# Side-chain swaps in a minibinder against an ESAT-6-like protein

The target is an ESAT-6-like protein from Rhodococcus sp. EPR-157.

Target sequence: MGEFAVELTDIENLVVRLRDMIDAVDRIVSELDSVASAVLSQWTGSAADAYAAAHADWLTSAHDLTVEITNVRIRAQQAQSSYVDSISTNLKMLGRI

Starting binder sequence: DLEKALRRYRRLKAAAATLESIVDGGDDSGPGAELREVIENTIEMLSELEEQLEELVDEEDDS

Predicted starting complex, target first:
Amino acid sequence: MGEFAVELTDIENLVVRLRDMIDAVDRIVSELDSVASAVLSQWTGSAADAYAAAHADWLTSAHDLTVEITNVRIRAQQAQSSYVDSISTNLKMLGRI
Amino acid sequence: DLEKALRRYRRLKAAAATLESIVDGGDDSGPGAELREVIENTIEMLSELEEQLEELVDEEDDS
Repeated sequence: MGEFAVELTDIENLVVRLRDMIDAVDRIVSELDSVASAVLSQWTGSAADAYAAAHADWLTSAHDLTVEITNVRIRAQQAQSSYVDSISTNLKMLGRI
Repeated sequence: DLEKALRRYRRLKAAAATLESIVDGGDDSGPGAELREVIENTIEMLSELEEQLEELVDEEDDS
């Protein structure tokens, strides 16, 4: 039972760290997008056009990252639920017929 | 998986470096300076998050 408790703690730490990473990425994206939108409303020229194109690629990359981290978090939460169910079943078998 | 997420972080950081490169040729004052500062902060924050994810990948490989 000690090994199961350690594994649940490791999964809980992973889920928390992944959630914090998602929140940090979302915050970074929102801040840069807000400032970039304001600057691009006043900025013209070939450098501004290059920035706008690169910013769109950056947003796509941020979305792809958030999706991948979310997928990992979901898998970790599913593993957490399976461990809890396994512990409950084992306790019932040990404590009941 | 975590390694795929790490590759996504590195791509995102490279894209942010491209943004920094474009604005470095511009004016150091006014609205462009604020954008440049936010991009620099973004790169720093992404580097910190990349370190955290690398740590998780190393923990998975230690199994």

All structures and outcomes here are computed predictions about the interface, and none has been checked by experiment.

## 1. L12E/E59L

With the binder swaps L12E/E59L, the design ranks worse than the starting sequence, which remains the parent. Binder L12, in the first helix, lies against target W58, S61 and A62. Glutamate keeps these neighbors and hydrogen-bonds to W58 and the A62 backbone, but partly burying a charge may cost more than those bonds repay. In the second helix, E59L removes a salt bridge to target R17. This design alone cannot separate the two effects.

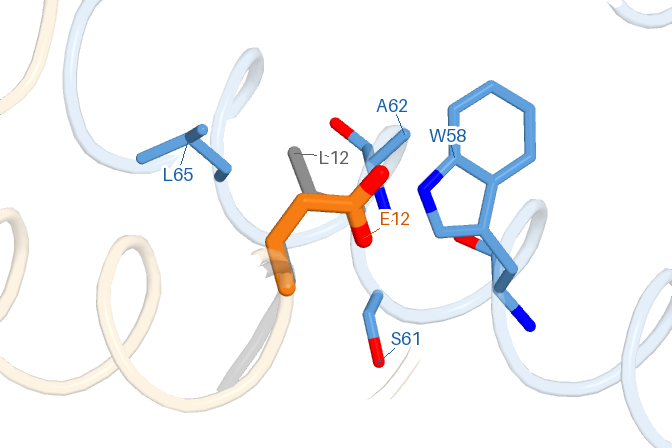
L12E beside target W58, S61 and A62, with the old side chain gray, the new one orange and target residues blue. The close-ups each come from a single predicted structure, whose polar contacts are dashed; the text counts only contacts that most of the models share.

## 2. D1S/L12V

D1S/L12V raises predicted affinity, and both swaps enter the parent sequence. At the binder's N-terminus, serine keeps the backbone hydrogen bond to target E68 while removing a negative charge near it. Binder V12 still meets target W58 and S61 but trades A62 for L65. A compact nonpolar group may fit this site better, although relief of charge repulsion could also contribute.

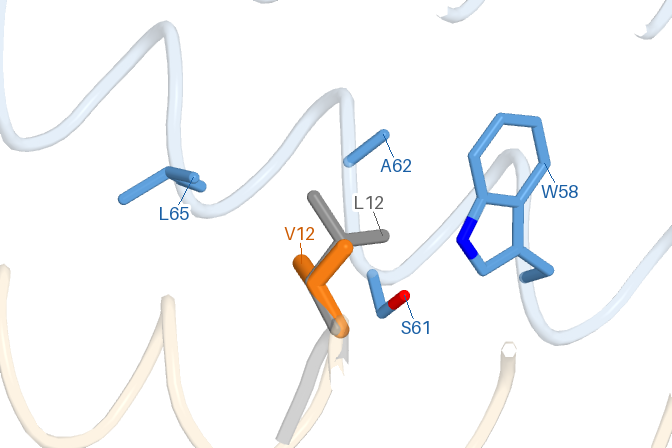
L12V among target W58, S61, A62 and L65.

## 3. L2N/V12L/A15D/I22W

The L2N/V12L/A15D/I22W design ranks far worse and is discarded. It cannot be placed reliably on the target, so its contacts are unknown. In the parent sequence, binder L2 touches target V72, V12 and A15 share target W58, and I22 rests against target A50 and Y51. A charge beside the W58 ring or excess bulk at binder position 22 are plausible causes, though neither is isolated.

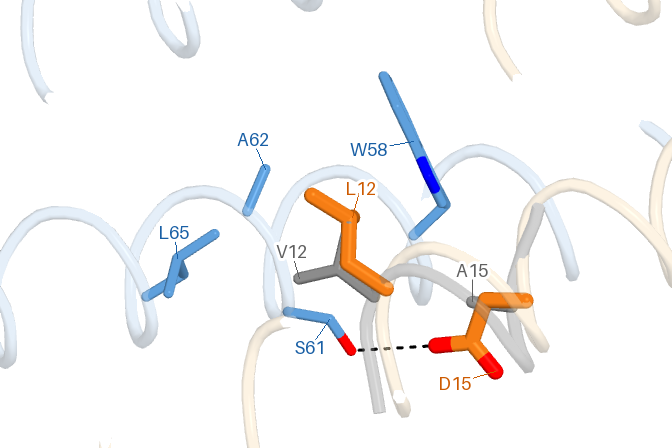
V12L and A15D near target W58, S61 and L65.

## 4. L35G

After the single swap L35G, predicted affinity falls steeply, so leucine stays. Binder L35, in the second helix, nestles among target V35, A36, V39 and Y51, whereas glycine only grazes V35. Neighboring binder E34 also loses its contact with target V35. The likely cost is an unfilled hydrophobic patch, perhaps compounded by glycine's tendency to loosen helices.

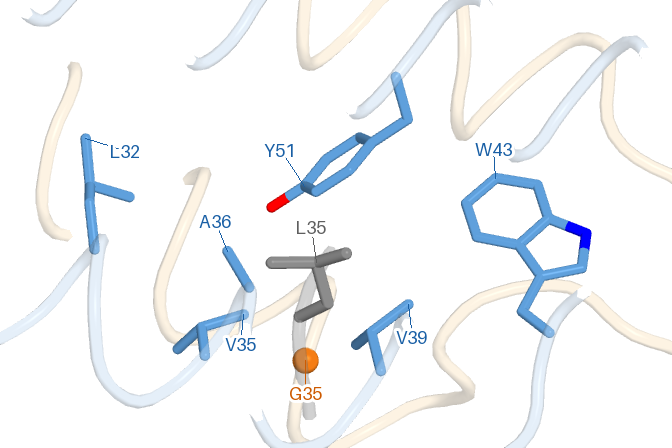
L35G with target V35, A36, V39 and Y51.

## 5. S1Y/R8D

S1Y/R8D is computed to be strongly unfavorable and is not kept. Binder R8, in the first helix, stretches along target D64, L65 and E68. Aspartate retains the L65 contact but brings a negative charge close to E68. Binder Y1 gives up the backbone hydrogen bond to target E68 and meets R75 instead. Repulsion from the acidic patch is a reasonable explanation, and a new salt bridge from binder K4 to target E68 does not rescue the pair.

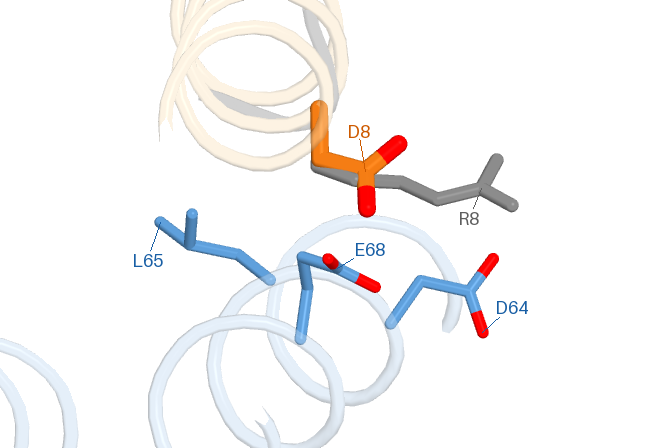
R8D opposite target D64, L65 and E68.

## 6. L19Y

With L19Y alone, predicted affinity is much lower, and the parent sequence stands. Binder L19, in the first helix, sits among target Y51, A54, H55 and W58. Tyrosine reaches target L32 and hydrogen-bonds to H55, but loses Y51 and W58, while binder I39 also parts from target Y51. The large, rigid ring appears to disturb the fit against these aromatic residues, at a cost the hydrogen bond cannot cover.

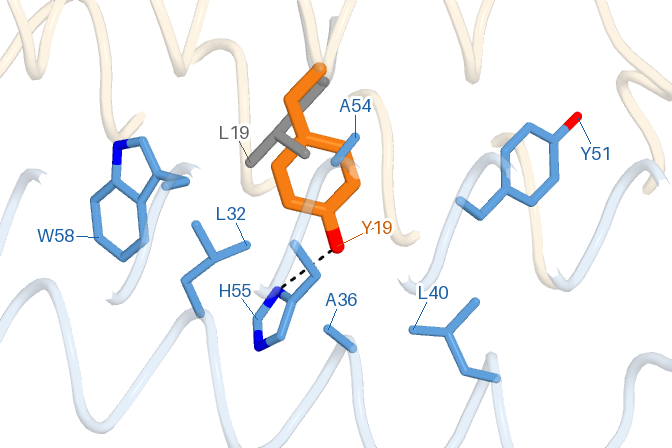
L19Y amid target L32, Y51, H55 and W58.

## 7. Y9R/P31H/M45W/Q52M

Y9R/P31H/M45W/Q52M ranks about level with the parent sequence and is not adopted. Binder positions 9 and 52 keep their respective contacts with target L65 and M21. In the binder's loop, H31 exchanges target V39 for a hydrogen bond to Q42. Binder W45 covers target A24 and V25 as well as methionine's partner, I28. Losses elsewhere, including binder I39 with target Y51, may offset this broader coverage.

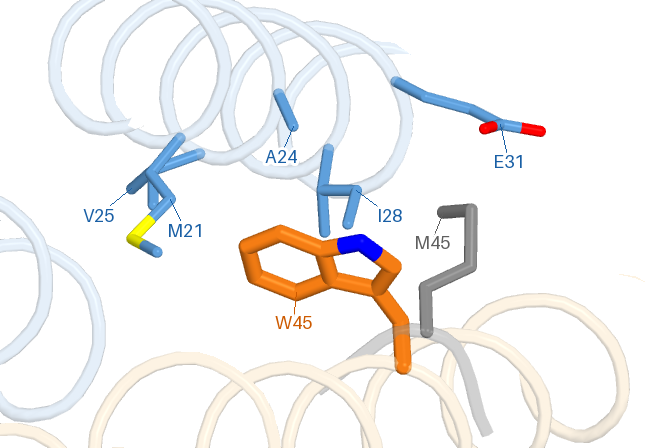
M45W alongside target A24, V25 and I28.

## 8. E59G

E59G leaves predicted affinity essentially unchanged, and the parent sequence keeps glutamate. The salt bridge to target R17 disappears, and glycine makes no lasting contact in its place. This bridge near the binder's C-terminus therefore seems dispensable, which points to L12E as the likelier liability in design 1.

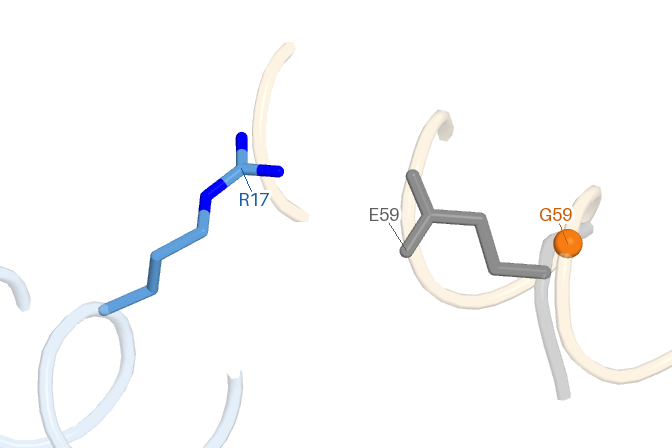
E59G next to target R17.

## 9. A15F/I22Y/L53R/E55Y

Combining A15F/I22Y/L53R/E55Y gives a design that ranks far worse and is dropped. No dependable model of the complex emerges. Previously, binder A15 met target W58, I22 met target A50 and Y51, L53 met target M21, and E55 paired with target R17. The larger rings may crowd the first helix's interface, and arginine may suit the nonpolar M21 poorly, but the cause remains unresolved.

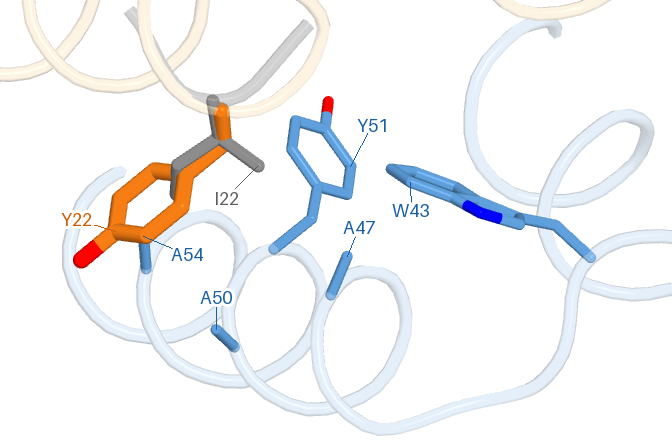
I22Y near target A47, A50 and Y51.

## 10. L2I/K4F/E34N/L35Y

Under L2I/K4F/E34N/L35Y, predicted affinity falls sharply, and none of the swaps is retained. The binder's placement is too uncertain to assign new contacts. In the parent sequence, binder L2, K4 and E34 touch target V72, E68 and V35, respectively. Given design 4, L35Y is a natural suspect: the patch around target V39 and Y51 may fit leucine but not a larger, hydroxyl-bearing ring. The other swaps could share responsibility.

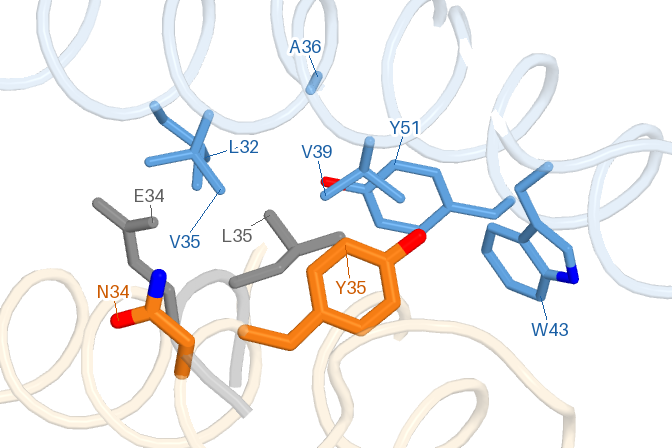
L35Y and E34N with target V35, V39 and Y51.

## 11. E55H

E55H is computed to be roughly neutral and is not carried forward. Binder E55, in the second helix, forms a salt bridge with target R17, which histidine only brushes. As at position 59, losing one such pairing costs little, perhaps because water competes for surface charges and another binder glutamate lies nearby.

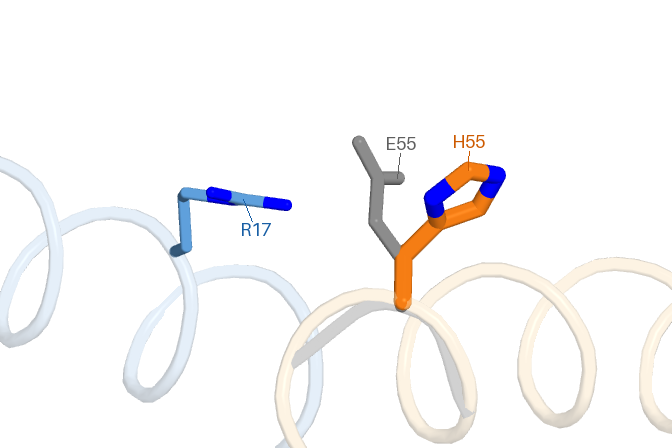
E55H beside target R17.

## 12. P31Y/L49V

With P31Y/L49V, the ranking hardly moves, so the parent sequence is unchanged. Binder Y31 preserves the loop's contact with target V39 and adds a hydrogen bond to Q42. In the second helix, V49 meets target V25 in place of leucine's partners, M21 and A24. Either both positions are tolerant or the effects cancel. As in design 7, a bond to target Q42 comes with no net benefit.

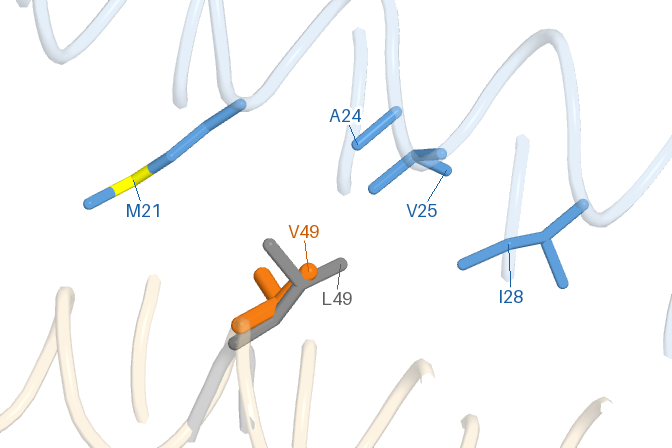
L49V facing target M21, A24 and V25.

## 13. L56I

The L56I design ranks better and becomes the parent sequence. Near the end of the second helix, isoleucine keeps leucine's contacts with target L14 and R17 but lets go of M21. Meanwhile, binder Y9 gains target M21, V25 and I69, and binder E55 loses its salt bridge. The gain belongs to this one swap, though its mechanism is uncertain. Branching closer to the backbone may subtly change how both helices settle on the target.

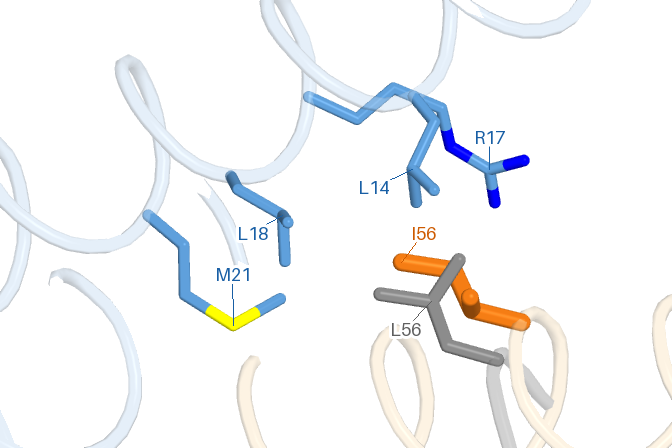
L56I among target L14, R17 and M21.

## 14. K4E/R8K/R11K/V38A

For K4E/R8K/R11K/V38A, predicted affinity is lower, and the design is set aside. Binder E4 puts a like charge near target E68, although K8 forms a salt bridge with that same residue. Binder position 11 stays at the fringe of target S61. Binder A38 keeps target V35 but loses L32, and binder Y9 sheds its recently gained contacts. Repulsion, thinner packing or the loss of arginine's hydrogen-bonding reach could each contribute.

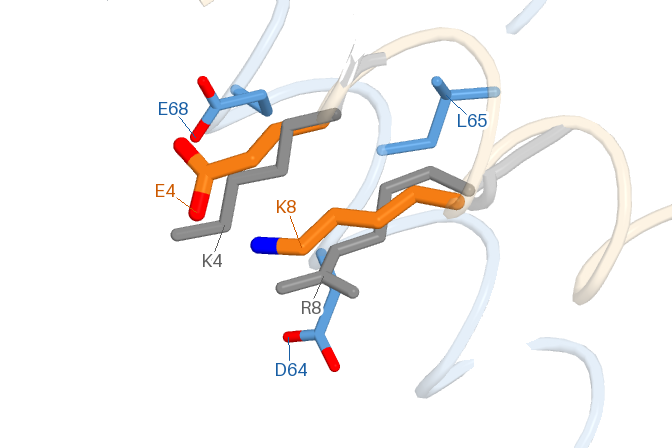
R8K and K4E opposite target D64, L65 and E68.

## 15. Y9V

Y9V makes no appreciable difference to predicted affinity, and tyrosine stays. In the first helix, valine retains target L65 but gives up M21, V25 and I69. Binder L49 and Q52 pick up target M21, possibly compensating. The ring's wider reach seems optional, which weakens it as an explanation for design 13.

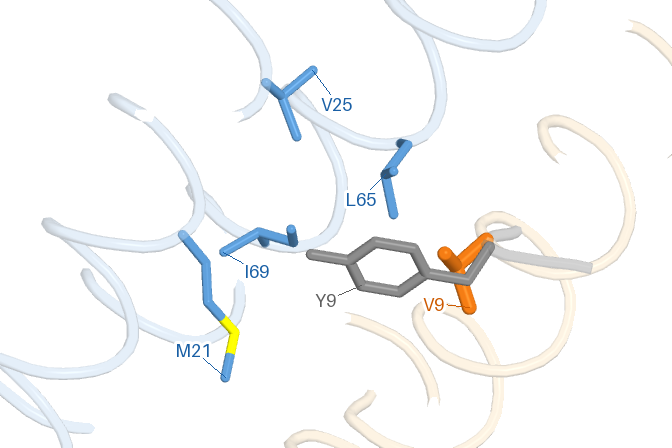
Y9V with target M21, V25, L65 and I69.

## 16. K4E/L19E/V38A/Q52E

With K4E/L19E/V38A/Q52E, predicted affinity rises, and all four swaps join the parent sequence. Binder E19 preserves leucine's contacts with target Y51, A54, H55 and W58 and adds hydrogen bonds to Y51 and H55. Unlike tyrosine, the slender, flexible glutamate apparently supplies polar bonds without spoiling the fit. Binder E52 turns glutamine's marginal contacts into a salt bridge with target R17 and closer packing against M21. Binder R8 also gains a hydrogen bond to the backbone of target D64.

Binder E4 still touches target E68, and A38 again loses target L32. Because both swaps appeared in design 14, L19E and Q52E are the likelier sources of the gain, but neither is tested alone.

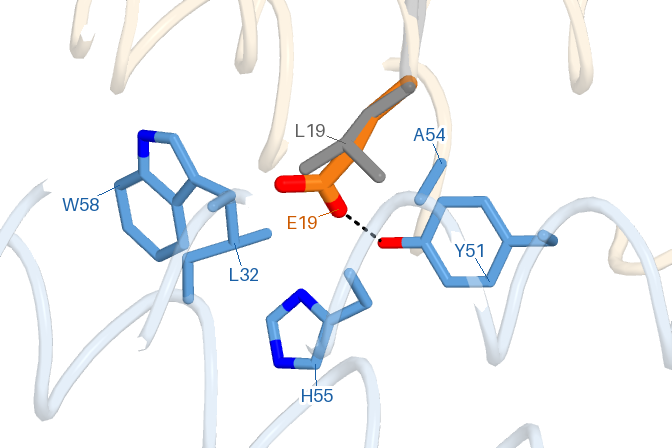
L19E amid target Y51, A54, H55 and W58.

## 17. A15G

The A15G design ranks about the same as the parent sequence, which keeps alanine. The methyl group of binder A15 leans on target W58, and glycine leaves only a faint contact. That methyl seems to contribute little, although its dispensability does not mean a larger group would fit.

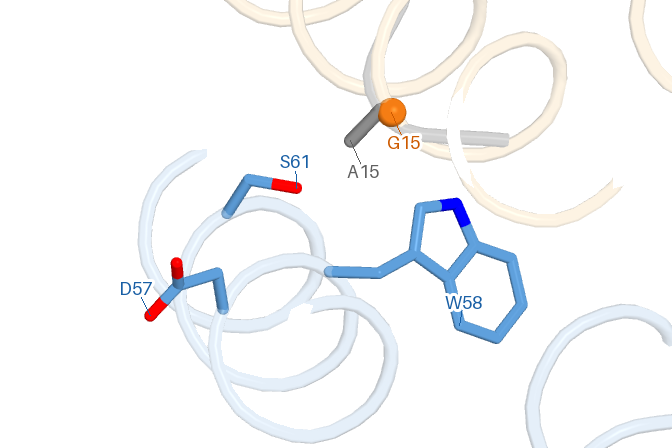
A15G beside target D57, W58 and S61.

## The resulting binder and the target's preferences

Design 16 is the best overall and ranks far better than the start, carrying D1S/K4E/L12V/L19E/V38A/Q52E/L56I. Its interface is predicted with confidence.

Final binder sequence: SLEEALRRYRRVKAAAATEESIVDGGDDSGPGAELREAIENTIEMLSELEEELEEIVDEEDDS

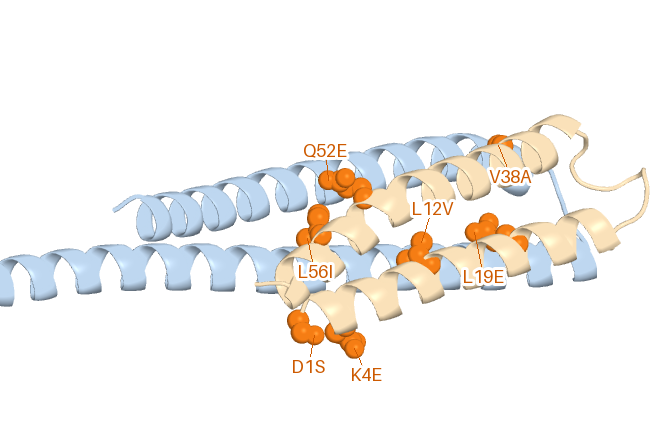
The whole final complex, with the target pale blue, the binder pale orange and side chains that differ from the start as orange spheres.

The predictions favor two helices covering the target's hydrophobic face, with closely fitted side chains around target Y51 and W58. Binder positions 35 and 19 have the clearest support as anchors. Position 35 favors leucine against target V35, A36, V39 and Y51. Position 19 accepts leucine or, in the best design, a glutamate that keeps the same packing while bonding to target Y51 and H55. Isoleucine is preferred to leucine at binder position 56, and valine appears to suit position 12, although that evidence comes from combined swaps.

Around this core, the favored design places binder R8 by target D64 and E68, and binder E52 by target R17. The salt bridges from binder positions 55 and 59 are individually expendable, and positions 9, 31, 45 and 49 tolerate the replacements tried.

The predictions argue against glycine at binder position 35 and tyrosine at 19. Less directly, they disfavor acidic residues at 8, 12 and 15, and aromatic rings at 15, 22 and 35. An added hydrogen bond appears most useful when the nonpolar fit around it survives.